User: Which surface of the DUF1653 domain-containing protein from Nitratidesulfovibrio does this nanobody cover?

Target: MTTTVAEDGECMNPFYRHYKGRFYQVVGEALDTRDDGPVIVYRTLYVSGYELFTRPRDEFLGMVSIPQGIEVRRFQPVTYDELPDEARGMVLRQIVLATDG

Starting nanobody: EVQLVESGGGLVQPGGSLRLSCAASGFTFSDLMMYWVRQAPGKGLEWVATIFADGDRTYYVDSVKGRFTISRDNAKKSLYLQMNSLRAEDTAVYYCARDELGPGPDDDFDKDKLYRGQGTLVTVSS

Modelled complex:
């Protein structure tokens, strides 16, 4: 059983800003066993009702039409330094725990 | 409490100008995309303009391009709409708006889920 601790969470855990303005951290990609499609697993960098959320990968990384056919990235990648202080305080550093149950 | 308070409406002749203001409070204004929307008498809600949080990216409905300018002052938590070359069809109640933000992750734009102020009436008439 091996344990790996990420040295710098901002380098290992990409951050995004939804076009409406709020910030998110991607924690990984998963497979949806219902249709075998990849999903992005992510969390809010603000207080919310759940810890983790999913969205199909192509939707997460795709464009969205906002009023009058304007197209923008649904989630724009951002750096750790671009996060506001409150969001930085909520960043989860990745810890791969070695457990032998 | 979230508040959006529009002002600057009034009666103006065709070809005239008005500047609308919106004072925001109760949320982090500088983080969010903002909109102006309008509702003409007896008509549905129409999106007019969008400004992103950085203030540099702006978008307009075709009928107002070149005549209207959306802007913001994040330090003053204020949104503006400069309206030039006004026409009779611009007559409407104008609303400052932001997206309604739920406890879960953000969804796609929905004009029926905007948080709006009480509006300010603009009448363009001879």

Reply: Its CDR3 loop covers a basic, aromatic patch that includes target Y19, K20, R22, Y24, Y42, F53 and R55. CDR1 lies near target R17 and Y19, while CDR2 and the framework meet target I66, P67, Q68 and I70. All structures and binding changes here are computed predictions, not measurements. Numbering runs sequentially along each chain, and residues belong to the nanobody unless identified as the target's.

User: What does T58K do in the first round?

Reply: The modelled interaction stays about the same. Neither threonine nor lysine keeps in touch with the target from this CDR2 position, which probably explains the indifference. The starting sequence remains the working design.

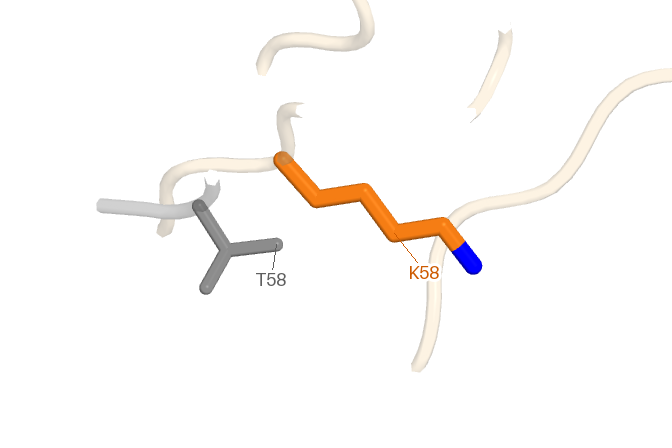
T58K, with the old side chain gray and the new one orange; target residues, blue in close-ups, are too distant to appear. Throughout, dashed lines are the polar contacts of just the one model drawn; the description keeps to bonds found in a majority of the models.

User: And D31L, in CDR1?

Reply: The modelled interaction gets stronger, so D31L enters the working design. The backbone hydrogen bond to target R17 survives, and leucine adds contact with target F23, while L32 meets target G21. These gains plausibly outweigh the loss of V61's contact with target Q68 and D107's salt bridge to target R55.

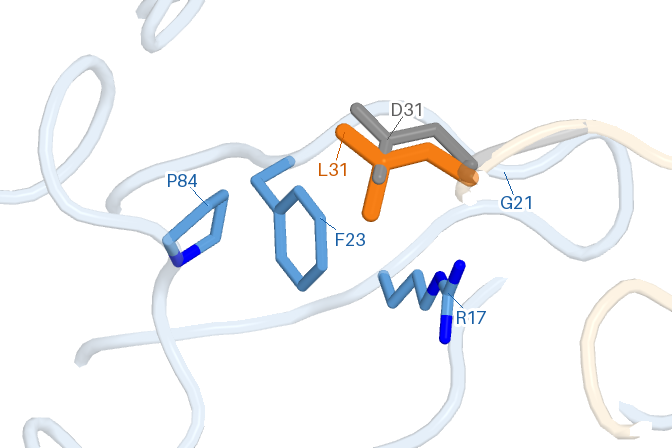
D31L beside target R17, G21, F23 and P84.

User: What happens with F109S, in CDR3?

Reply: It weakens the modelled interaction. Phenylalanine rests against target P67 and makes a backbone hydrogen bond to target Y19, whereas serine holds no lasting contact. M33, D99 and D108 also lose bonds to target K20. Despite some gains elsewhere, serine seems too small and polar for this site.

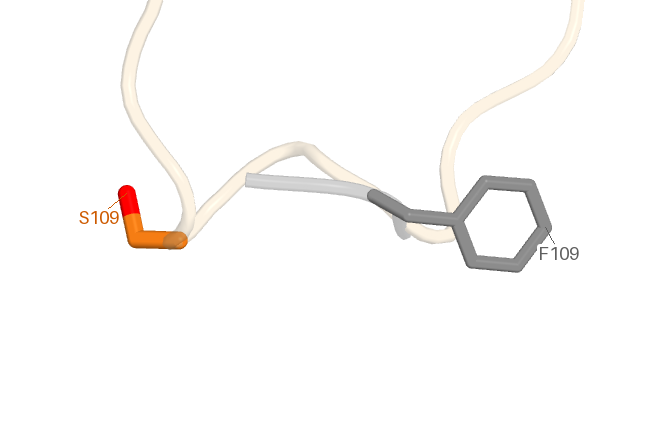
F109S, with the old binder laid onto the new pose and no target residue near enough to draw.

User: How does D107P fare?

Reply: The modelled interaction becomes much weaker. This CDR3 position keeps its backbone hydrogen bond to target K20, and although G102 loses its bond to target R22, other contacts form. The contacts do not explain so large a drop; proline's rigid ring may strain the loop.

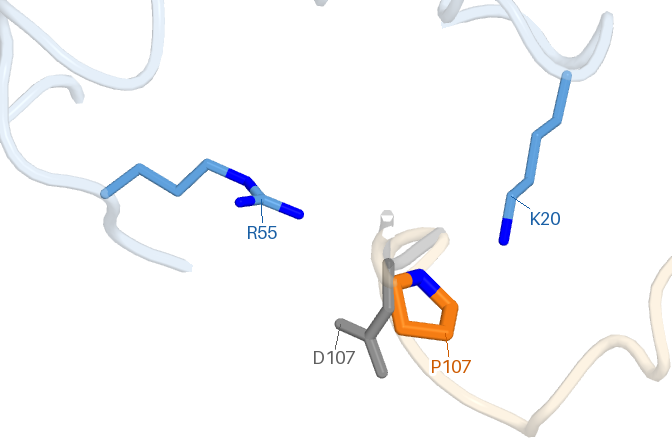
D107P with target K20 and R55.

User: What about P105L, in the same loop?

Reply: This substitution makes the modelled interaction far weaker. Proline sits against the rings of target Y42 and F53, while leucine only grazes target K20. G102 and D106 lose bonds to target R22, and G104 loses its bond to target Y46. Proline probably both fits the aromatic surface and positions its neighbours.

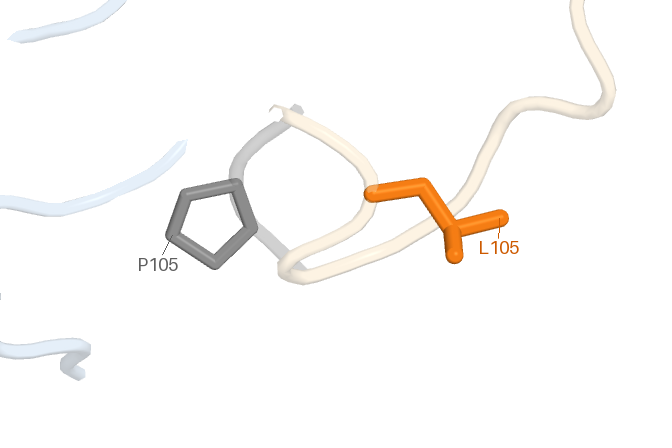
P105L, with the old binder overlaid on the new pose and no target residue within drawing range.

User: And its neighbour, with D106F?

Reply: The modelled interaction weakens sharply. Aspartate touches target H18, forms a salt bridge with target R22, and hydrogen-bonds to target Y24 and, through backbone, R55. With phenylalanine, the nanobody cannot be placed reliably. A bulky, uncharged ring presumably cannot replace a carboxylate in this polar network.

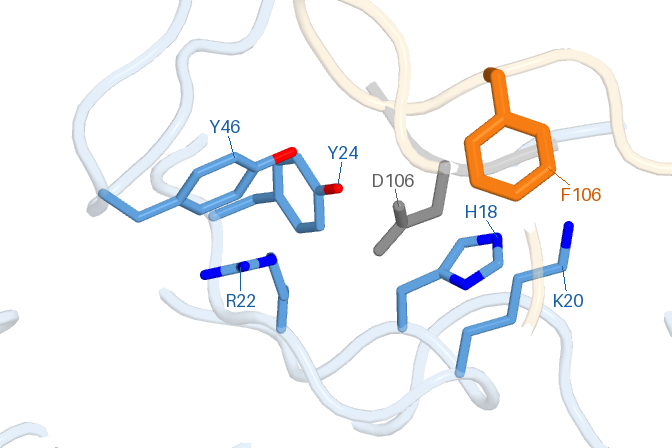
D106F among target H18, K20, R22, Y24 and Y46.

User: What does L101D do, earlier in CDR3?

Reply: It gives a weaker modelled interaction. Leucine lies against target R22, and aspartate forms a salt bridge with it instead. However, D106 loses its own bridge to that arginine, G102 loses its hydrogen bond to it, and the positive R98 ends up nearby. The new charge appears to compete for an already engaged partner.

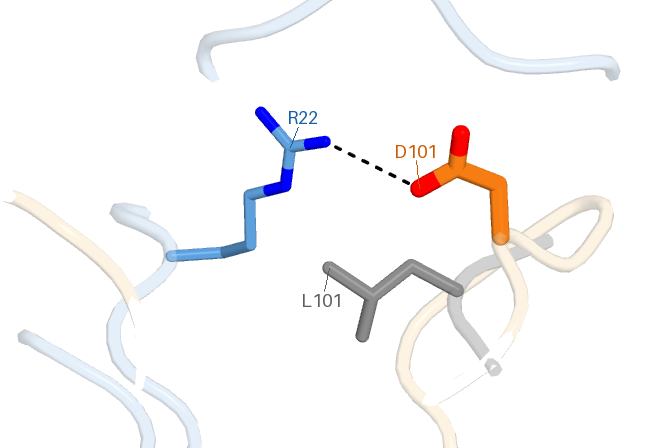
L101D next to target R22.

User: How does P105Y compare with the working design?

Reply: The modelled interaction is weaker. Tyrosine keeps the contact with target F53 and adds a backbone hydrogen bond to target R22, but gives up target Y42. An aromatic ring apparently cannot reproduce proline's compact fit, so P105 stays.

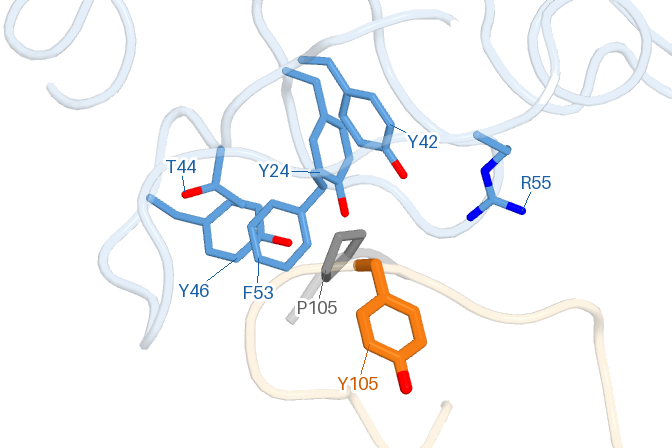
P105Y with target Y24, Y42, T44, Y46, F53 and R55.

User: What comes of G104Y?

Reply: A much weaker modelled interaction. Glycine at this CDR3 position makes a backbone hydrogen bond to target Y46, and the tyrosine variant has no dependable bound arrangement. Its large, rigid ring may be hard to accommodate, though there are no trustworthy contacts to confirm that.

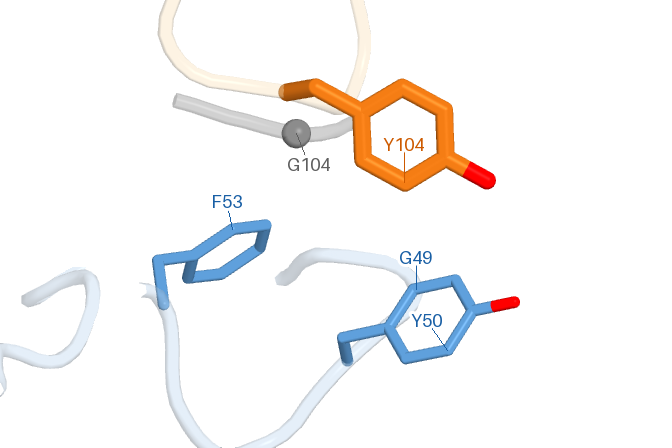
G104Y near target G49, Y50 and F53.

User: And F109L?

Reply: This round strengthens the modelled interaction, and the working design becomes D31L/F109L. Leucine lies against target Y19 and P67, though without phenylalanine's backbone hydrogen bond. P103 gains a backbone bond to target S48, while L31, L32 and D108 lose contact with target F23, G21 and V64, respectively. Taken with serine's result, this suggests that the site suits a hydrophobic side chain, which need not be aromatic.

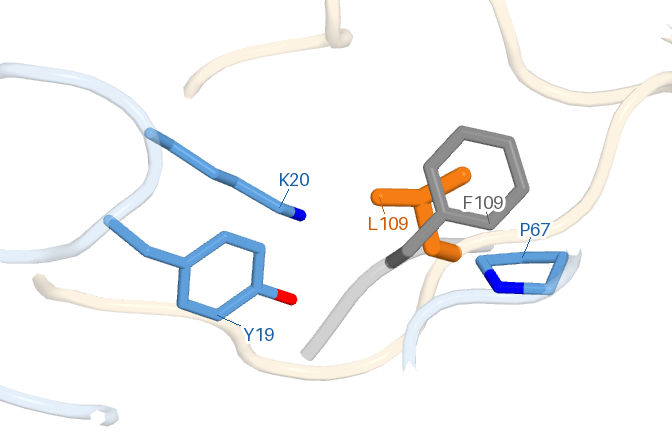
F109L beside target Y19, K20 and P67.

User: What is the effect of L101Y?

Reply: The modelled interaction gets far weaker. Leucine's contact with target R22 gives way to a complex too uncertain to interpret. Since aspartate also loses ground here, a moderately sized aliphatic group seems the better neighbour for that arginine.

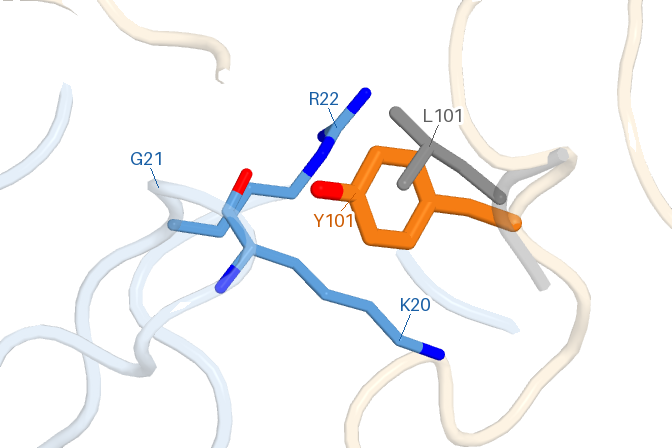
L101Y with target K20, G21 and R22.

User: What about Y59W, in CDR2?

Reply: It leaves the modelled interaction essentially unchanged. Tryptophan keeps tyrosine's contact with target I70, and also touches target Q68 and hydrogen-bonds to its backbone. P103 loses its bond to target S48, perhaps offsetting the gain. The working design keeps Y59.

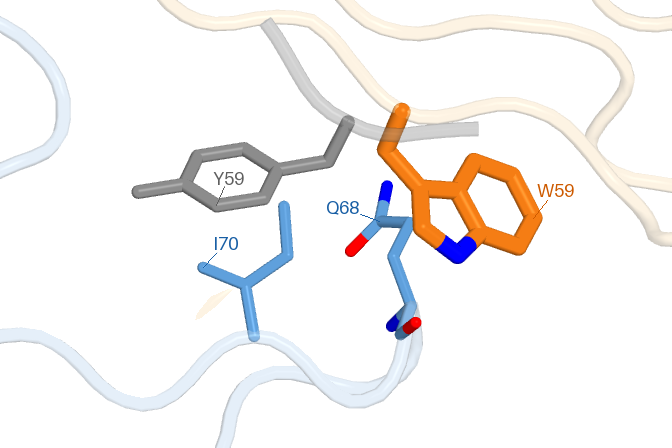
Y59W alongside target Q68 and I70.

User: How does G102W turn out?

Reply: The modelled interaction is greatly weakened. Glycine's backbone hydrogen bond to target R22 disappears, and tryptophan finds no stable partner. Next door, P103 switches its backbone bond from target S48 to G49, suggesting that the bulk rearranges this part of CDR3.

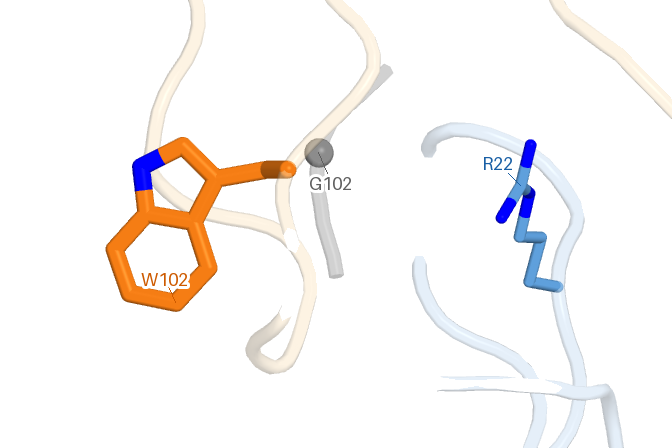
G102W near target R22.

User: And M33F, in CDR1?

Reply: That makes the modelled interaction much weaker. Methionine nestles against target Y19 and K20, but with phenylalanine the nanobody's placement is uncertain. A flexible chain may fit where a stiff ring cannot.

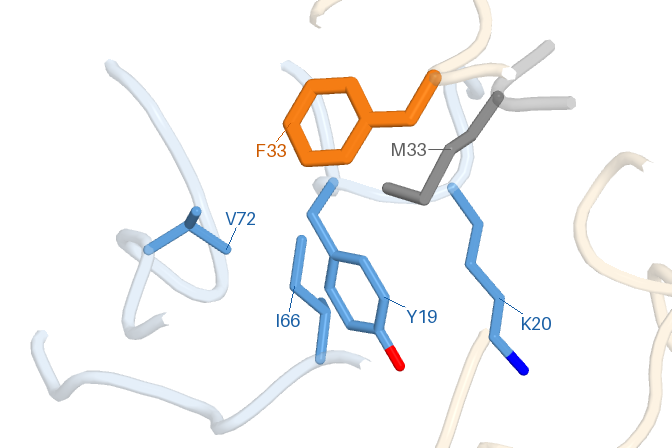
M33F with target Y19, K20, I66 and V72.

User: What does D99W do?

Reply: It weakens the modelled interaction by a wide margin. Aspartate, near the start of CDR3, touches target K20; tryptophan also reaches target Y19, I66 and P67. Yet L109 loses target Y19, and D108 and P103 lose backbone bonds to target K20 and S48, respectively. Tryptophan may gain its contacts by displacing better-placed neighbours.

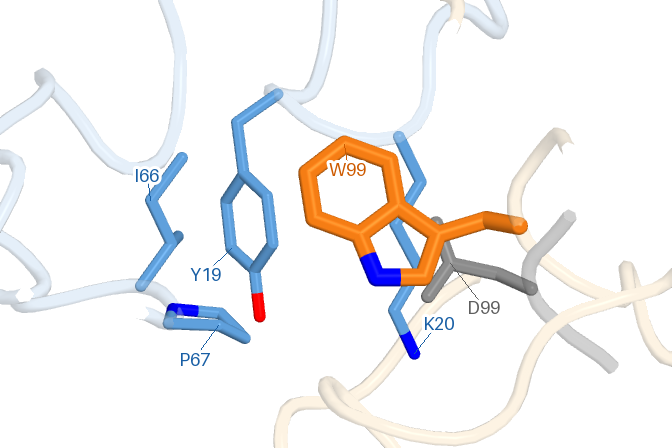
D99W among target Y19, K20, I66 and P67.

User: What comes of G104L?

Reply: The modelled interaction grows stronger, and G104L joins the working design. Glycine's backbone bond, at this stage to target R22, is replaced by one to target Y46, and leucine leans on target F53. P105 also gains target T44, D106 gains target K20, and L31 gains target P84. Leucine seems to cover the aromatic surface in a way that the larger tyrosine cannot.

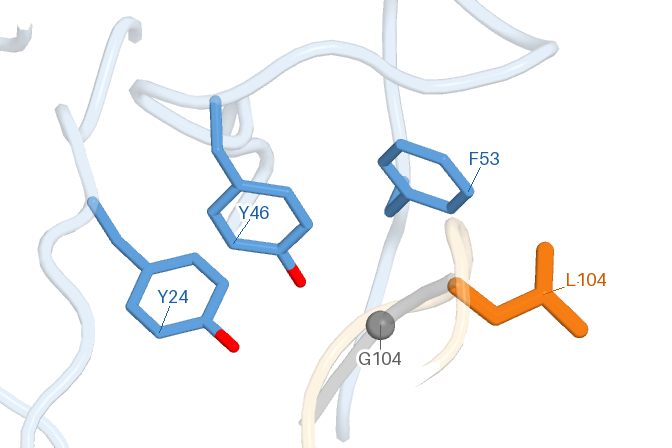
G104L beside target Y24, Y46 and F53.

User: How about D107I?

Reply: The modelled interaction turns far weaker, with no reliable bound structure. Aspartate contributes only a backbone hydrogen bond to target K20 here, so the contacts leave the cause unclear. With proline also unfavourable, aspartate may support the loop's shape or complement the basic surface.

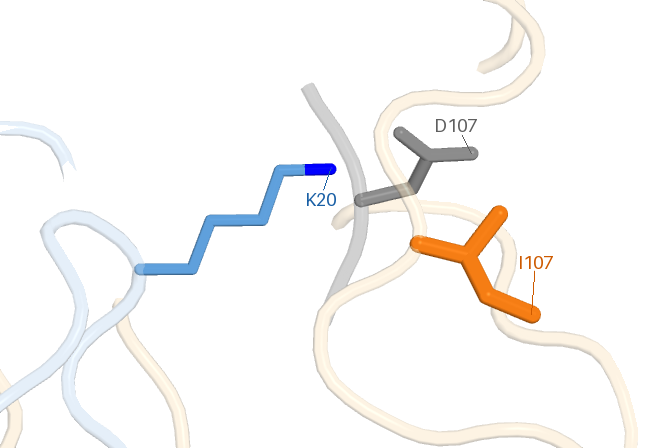
D107I next to target K20.

User: What happens with Y59V?

Reply: There is little change in the modelled interaction. In the working design, tyrosine touches target I66, Q68 and I70. The shorter valine gives up only target I66, apparently at little cost, and is not carried forward.

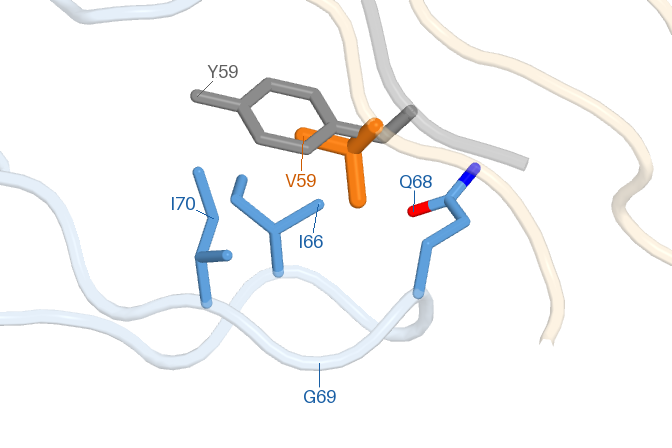
Y59V with target I66, Q68, G69 and I70.

User: And Y59F?

Reply: The modelled interaction holds about level. Phenylalanine meets target I66, Q68 and I70 just as tyrosine does, so the hydroxyl seems dispensable. Y59 stays.

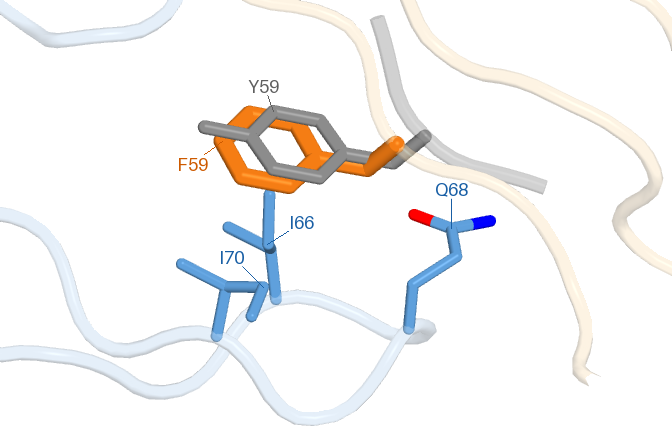
Y59F alongside target I66, Q68 and I70.

User: Which design comes out best overall?

Reply: D31L/G104L/F109L, whose modelled interaction is far stronger than the starting nanobody's, with a confidently predicted interface.

Its sequence: EVQLVESGGGLVQPGGSLRLSCAASGFTFSLLMMYWVRQAPGKGLEWVATIFADGDRTYYVDSVKGRFTISRDNAKKSLYLQMNSLRAEDTAVYYCARDELGPLPDDDLDKDKLYRGQGTLVTVSS

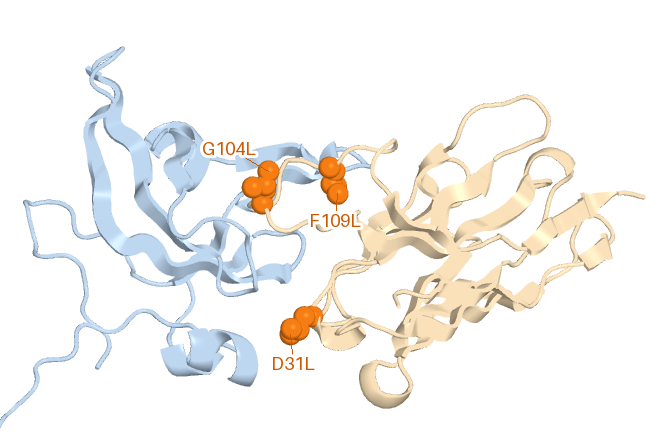
The whole final complex, with the target pale blue, the nanobody pale orange and the D31L/G104L/F109L side chains as orange spheres.

User: What does this target want from a binder?

Reply: The predictions favor a CDR3 that pairs acidic residues with compact hydrophobic ones. D106 sits in a polar network with target R22, Y24 and R55. D107 and D108 make backbone bonds to target K20, and D108 forms a salt bridge with target R74. P105 fits against target Y24, Y42, T44 and F53, while L101 and the small G102 engage target R22.

They also favor leucine at 104 against target F53, at 109 against target Y19, K20, I66 and P67, and at 31 beside target P84, along with flexible M33 against target Y19 and K20. Position 59 accepts several hydrophobic side chains without clear benefit, and lysine at 58 makes little difference.

The predictions argue against introducing aromatic rings at 33, 99, 101, 102, 104 or 106, replacing P105 or D107, shrinking 109 to serine, or adding a competing acid at 101. A new contact seems to help only when the central CDR3 network survives it.